The target is bacterial cyclic pyranopterin monophosphate synthase.

Here is its sequence: MSKLTHLDDHGRAKMVDVSPKPDTTRTAIARGEVWMKKETLGLIRAGQIKKGDVLTVAQIAGITASKRTSDLIPLCHPLPLSKVDIDLVLDDALPGVVITATVKVTGKTGVEMEALTAVSIAALTVYDMAKAAEKTMRIQNICLLEKHGGTSGDVINQP

And here is our starting minibinder: SRIAERYMERLAEALDARRMDRHDIKTLRQLIDVAPLLSPDKALKLGRKFFYFLKKKYGLSEEQVEKAVEIFKEYLEELRKAQEQ

Structure prediction before any mutation:
């Protein structure tokens, strides 16, 4: 327990309990892309990837990875994540799969790395499942979009 | 985690998992493990998609999949109750 002082009613120093950062709801949103040929994207849309439902398996993989971020990134500590949501959108204009991960915790540490890890592994899973159809896919534009609930204020980036 | 193992065993029985390849069993276990991090509605949708994929791949009956869905709903409700305490 760390303590600081401030003044009592008589102007004398008084011990103040300066606890660590308060527990807050902390949110991070990350985004990434798997760029691919339109033909490969069409196979995913049509459910014609033999390994399984790409979007289902990639979501499961990304959420699993967010829980294991501290096993993969040495300076990250284990965090008791409260929510992880991964959205995968088939985007004809890219073309490819756009992946967005939203991660929440109640605690003292942000979850930026957990969100980035979720996107990264979901993207790798999309690649792995579709690689028989295309060897030239690109995992690209992995970035933090938003960060909320930290003591240094919100962060909102553009992709 | 004792809850997760109990429901994994019940789902494995309902889906006849001894006929499934190990990658699908691994995915089933991962679904169970990630469910607490999803909203119940999203977890159920994800589970249904996976169970219907298994139905198509292994020729499961509609009854087997409906039983798996019921078991998964029970799991999600038990998770909800545990989180409220």
């Amino acid at each position: 327990m760390s303590k600081l002082t401030h003044l009592d009613d008589h102007g004398r120093a008084k011990m103040v309990d300066v606890s660590p950062k308060p527990d807050t709801t902390r949110t991070a949103i990350a985004r990434g892309e798997v760029w691919m040929k339109k033909e490969t994207l069409g196979l995913i849309r049509a459910g014609q990837i033999k390994k399984g439902d790409v979007l289902t398996v990639a979501q499961i993989a990304g959420i699993t990875a967010s829980k294991r971020t501290s096993d993969l990134i040495p300076l990250c500590h284990p965090l008791p994540l409260s929510k992880v949501d991964i959205d995968l959108v088939l985007d004809d204009a890219l073309p490819g799969v756009v992946i967005t991960a939203t991660v929440k915790v109640t605690g003292k540490t942000g979850v930026e790395m957990e969100a980035l890890t979720a996107v990264s592994i979901a993207a790798l899973t999309v690649y792995d499942m579709a690689k028989a159809a295309e060897k030239t896919m690109r995992i690209q534009n992995i970035c933090l979009l938003e960060k909320h609930g930290g003591t240094s204020g919100d962060v909102i980036n553009q992709p | 985690s004792r809850i997760a193992e109990r429901y994994m065993e019940r789902l494995a029985e309902a889906l006849d998992a001894r006929r499934m390849d190990r990658h699908d069993i691994k995915t089933l276990r991962q679904l169970i493990d990630v469910a607490p991090l999803l909203s119940p509605d999203k977890a159920l949708k994800l589970g249904r998609k996976f169970f219907y994929f298994l139905k198509k791949k292994y020729g499961l009956s509609e009854e087997q999949v409906e039983k798996a869905v019921e078991i998964f709903k029970e799991y999600l409700e038990e998770l909800r109750k545990a989180q409220e305490q």

Every structure and binding outcome we discuss is predicted, not measured.

We begin with two substitutions in the binder, V34N and F53L. Computed binding goes down sharply. V34, on the binder's second helix, rests against the target's I63 and T64. Asparagine keeps I63 and hydrogen bonds to T64, K67 and the I60 backbone, but those bonds may not repay the cost of taking a polar group out of water. On the third helix, leucine keeps the phenylalanine's contact with target G52 and adds D53. We can't separate the two effects, and we keep the starting design.

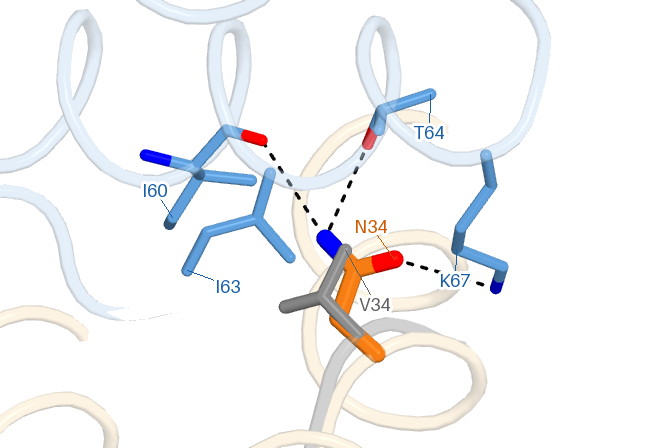
V34N is shown with the old side chain in gray, the new one in orange, and target I60, I63, T64 and K67 in blue. Only one of the repeated predictions is pictured each time, with dashes for its possible hydrogen bonds; the text goes by what most predictions agree on, which may be fewer bonds.

Round two brings D33E, L37R and K49R, and the calculation strongly disfavors them. The binder's L37, on the second helix, nestles among target I63, K67, L81, S82 and V84. Arginine preserves its backbone hydrogen bond with V84, but packs less widely and puts a positive charge beside K67, a likely repulsion. E33 loses the aspartate's backbone hydrogen bond with K67. R49 reaches target L55, while the salt bridge from binder K42 to target D85 disappears.

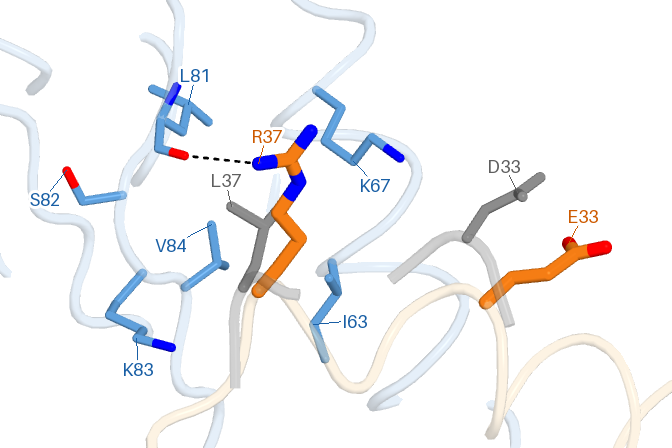
L37R and D33E appear with target I63, K67, L81, S82, K83 and V84.

Next come L31G and D33R, both on the second helix. Predicted binding is much weaker. Glycine gives up nearly all of leucine's contact with target I60, and its flexibility may loosen the helix. Arginine loses the hydrogen bond with target K67 and only grazes that lysine, whose charge it shares.

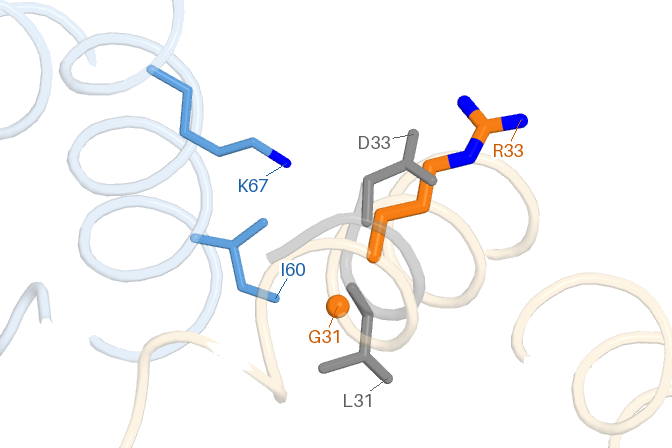
Here are L31G and D33R with target I60 and K67.

Round four combines V34I, L38Y and F53Q, which together are expected to hurt badly. The binder's L38, in the loop after the second helix, leans on target I63. Tyrosine keeps that contact, reaches V84 and hydrogen bonds to Q59 and D85. I34 adds target I60, and Q53 bonds to the backbone of target D53. These are gains, so the contacts don't readily explain the result.

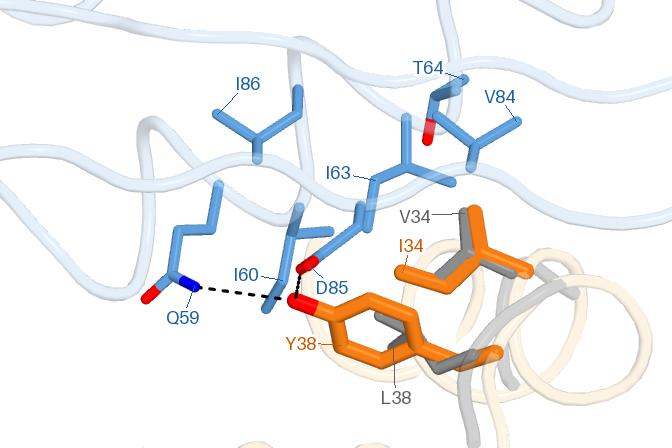
L38Y and V34I are drawn among target Q59, I60, I63, T64, V84 and D85.

Now take L46N and F50E, on the third helix. The pair is predicted to be very harmful. L46 lies across T56, Q59 and I60 on a target helix. Asparagine holds T56 and hydrogen bonds to Q59, but lets go of I60. F50 only brushes target T56, and glutamate only brushes V57. Stripping hydrophobic side chains from this face plausibly costs more than is gained from a new salt bridge between binder K49 and target D53.

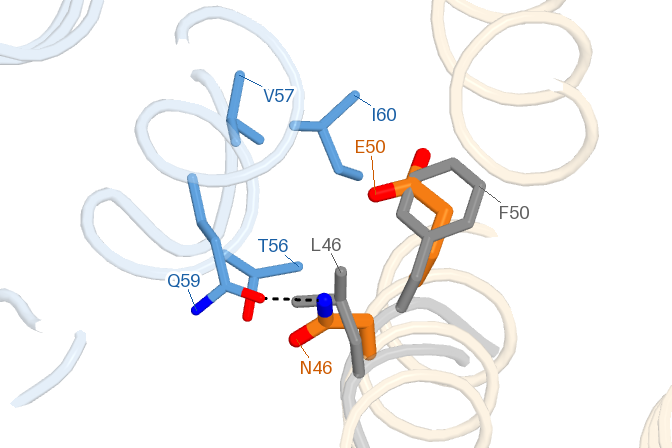
L46N and F50E are seen with target T56, V57, Q59 and I60.

In round six we have Q30I, L38E and F53Y, and computed binding falls steeply. Originally, Q30 skims target I60 and T64, L38 meets I63, and F53 meets G52. The variant can't be placed reliably on the target, so we have no new contacts to read. One possibility is that glutamate is a poor neighbor for the target's hydrophobic I63 and acidic D85.

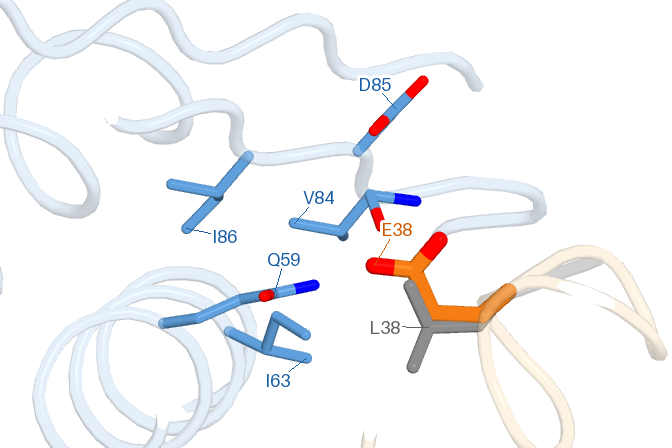
This view shows L38E with target Q59, I63, V84, D85 and I86.

Round seven pairs Q30H with L38D. They are heavily disfavored by the calculation. Histidine settles against target I60, which glutamine hardly reaches. Aspartate, though, loses leucine's contact with target I63 and sits close to the negative charge of D85. Repulsion there would fit both acidic substitutions at position 38, although neither is tested alone.

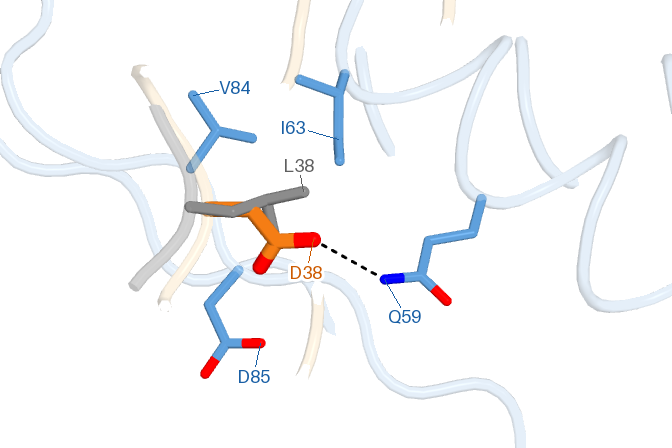
L38D is pictured with target Q59, I63, V84 and D85.

Then we try D33Q, L37K and K42I. Predicted binding is far weaker, and no trustworthy arrangement of the complex emerges. The original residues supply the hydrogen bond to target K67, the packing around V84 and the salt bridge to D85. Isoleucine cannot form that bridge, and lysine at 37 may meet the same repulsion we suspect for arginine.

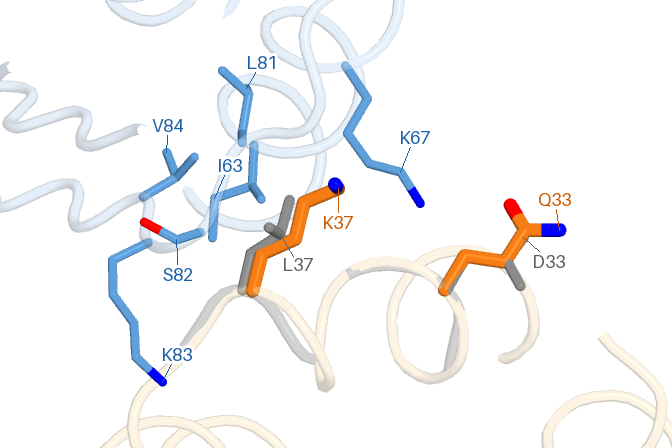
L37K and D33Q are laid onto the earlier design's pose, beside target I63, K67, L81, S82, K83 and V84.

Round nine makes T27V and L79I, which are predicted to be harmless but bring no gain. On the second helix, valine skims target I60 just as the similarly sized threonine does. Position 79, on the fourth helix, has no lasting contact with the target either way. The starting design remains the best design so far.

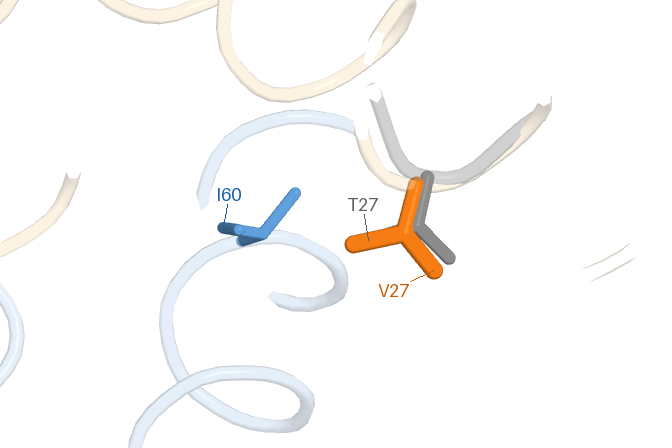
T27V is shown next to target I60.

Round ten gives us L31R, D33R and K49E, a set expected to hurt a great deal. The original residues touch target I60, K67 and, faintly, T56. The variant's placement is too uncertain to interpret, but we can guess that arginine suits neither the hydrophobic I60 nor the positive K67.

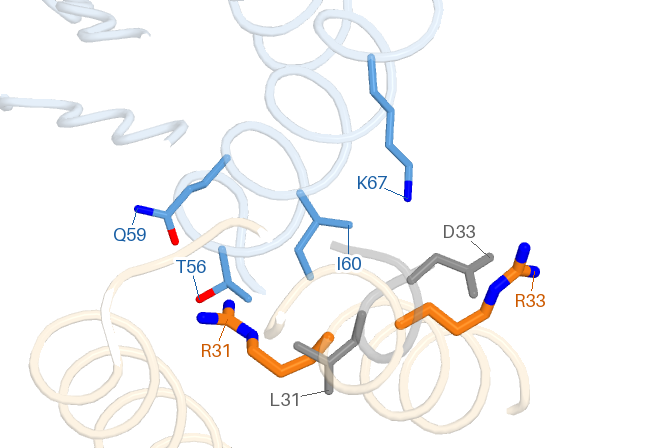
L31R and D33R appear alongside target T56, Q59, I60 and K67.

Round eleven uses L31R and K49E with D33N. Computed binding again drops a long way, with no dependable model of the complex. Asparagine is neutral, so a positive charge at binder position 33 can't be the whole explanation. Either shared substitution, or the loss of the aspartate itself, could be responsible.

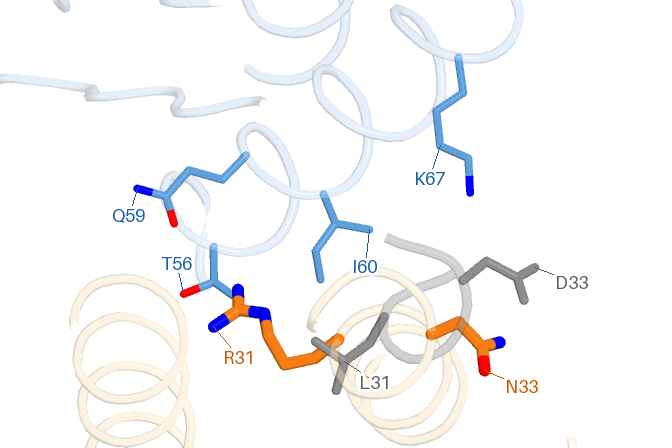
L31R and D33N are drawn with target T56, Q59, I60 and K67.

In round twelve the substitutions are T27L, L38M and F50L. Predicted binding is stronger. Where threonine hardly reaches target I60, leucine lies against both V57 and I60. Methionine, flexible and uncharged, retains the contact with target I63, and L50 grazes T56 as phenylalanine does. Binder F53 also picks up target K51. Wider hydrophobic coverage may be the reason, though no single substitution can claim the credit. We carry all three forward as the best design so far.

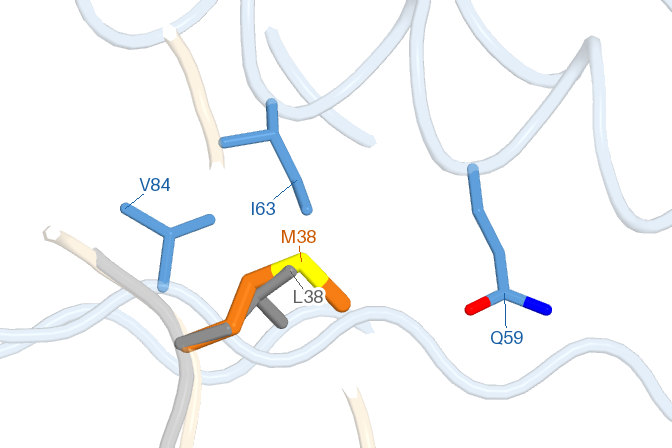
Here is L38M with target Q59, I63 and V84.

On that background we make L27A, K42R and L46Q, and the calculation strongly disfavors the result. Alanine is too short to keep leucine's hold on target V57 and I60. Glutamine hydrogen bonds to target T56 and stays against Q59, but loses I60, as asparagine does at this position. Arginine extends lysine's salt bridging from target D85 to D87 as well. The added polar contacts apparently don't make up for the lost packing.

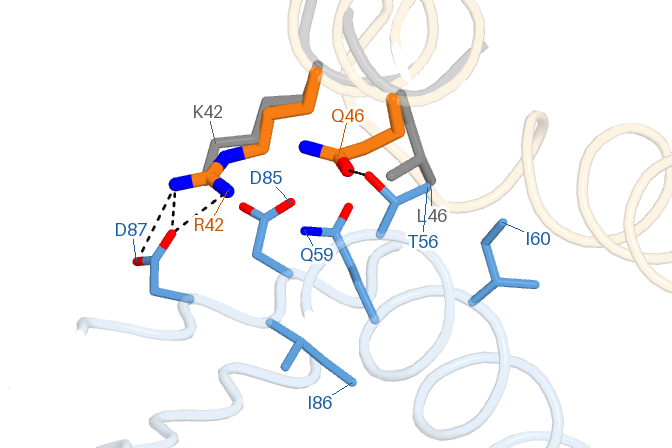
L46Q and K42R are seen with target T56, Q59, I60, D85 and D87.

Round fourteen adds S39E and F53M to the round twelve design. The pair is predicted to be helpful. Phenylalanine lies on the target loop at K51 and G52, whereas methionine covers G52, D53 and V57, perhaps because its flexible chain can reach that hydrophobic valine. In the binder's loop, serine has no steady partner, and glutamate just brushes target K83, whose opposite charge might contribute. The gain comes even though binder L31 leaves target I60 and binder L37 leaves I63. Both substitutions join the best design so far.

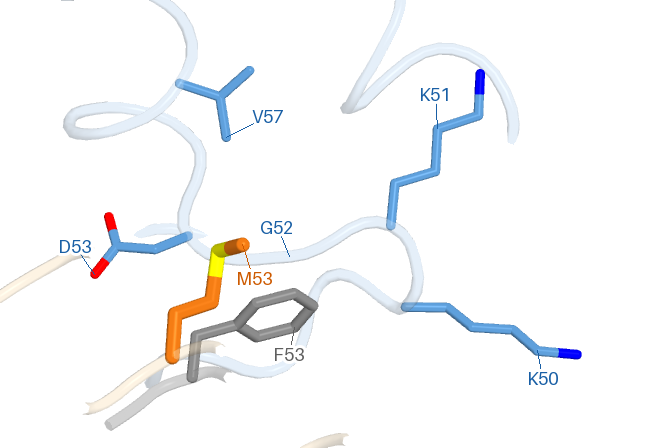
F53M is pictured with target K50, K51, G52, D53 and V57.

Round fifteen tests L27V and P36G, and computed binding is essentially unchanged. Valine keeps target I60 but loses V57, while glycine, like proline, only skims target S82 and K83. Binder L31 returns to I60, and binder K56 hydrogen bonds to the backbone of target G47, which may offset the loss. Neither substitution is kept.

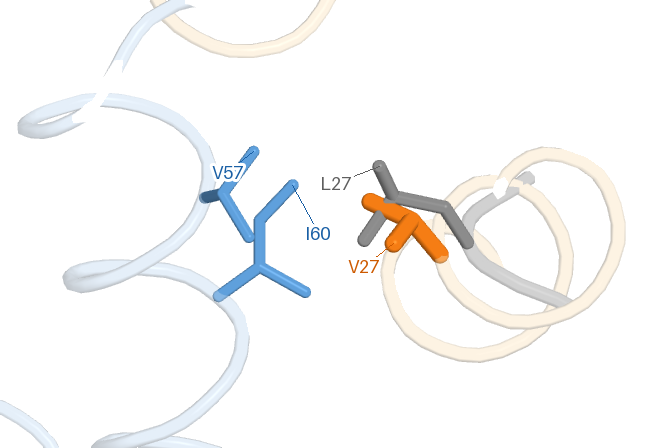
L27V is shown beside target V57 and I60.

Our overall best therefore comes from round fourteen and carries T27L, L38M, S39E, F50L and F53M. Its interface is modelled with confidence, and its predicted binding is far stronger than at the start.

Its sequence is: SRIAERYMERLAEALDARRMDRHDIKLLRQLIDVAPLMEPDKALKLGRKLFYMLKKKYGLSEEQVEKAVEIFKEYLEELRKAQEQ

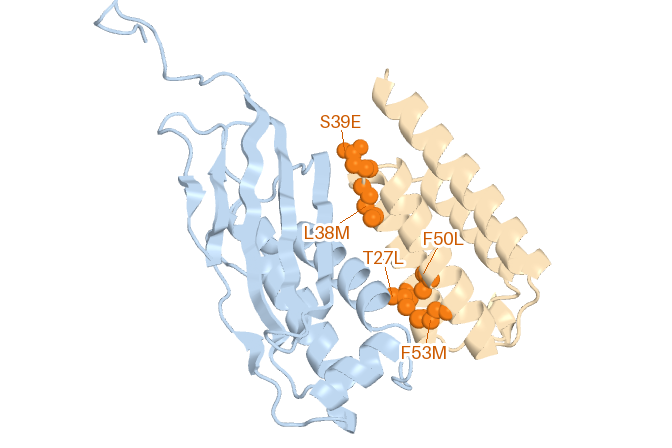
The whole final complex has the target in pale blue, the binder in pale orange, and the side chains that differ from the start as orange spheres.

So what does this target want from a binder? The predictions favor medium-sized hydrophobic side chains along the target helix that carries T56, V57, I60, I63 and T64. The binder supplies them with leucine at 27 and 46, valine at 34, and methionine at 38 and 53, though valine also seems tolerated at 27. Around that patch, the favored design keeps L37 packed against the target's strand with a backbone hydrogen bond to V84, D33 bonded to target K67, and K42 paired with target D85.

What to avoid is less certain, because every round changes several residues at once. Still, the calculation disfavors designs with a positive charge at binder position 37, an acid or a tyrosine at 38, a polar amide at 34 or 46, glycine or arginine at 31, or any of the replacements tried for D33 and K42. On this surface, the predictions favor keeping the hydrophobic patch covered over trading that cover for extra hydrogen bonds or salt bridges.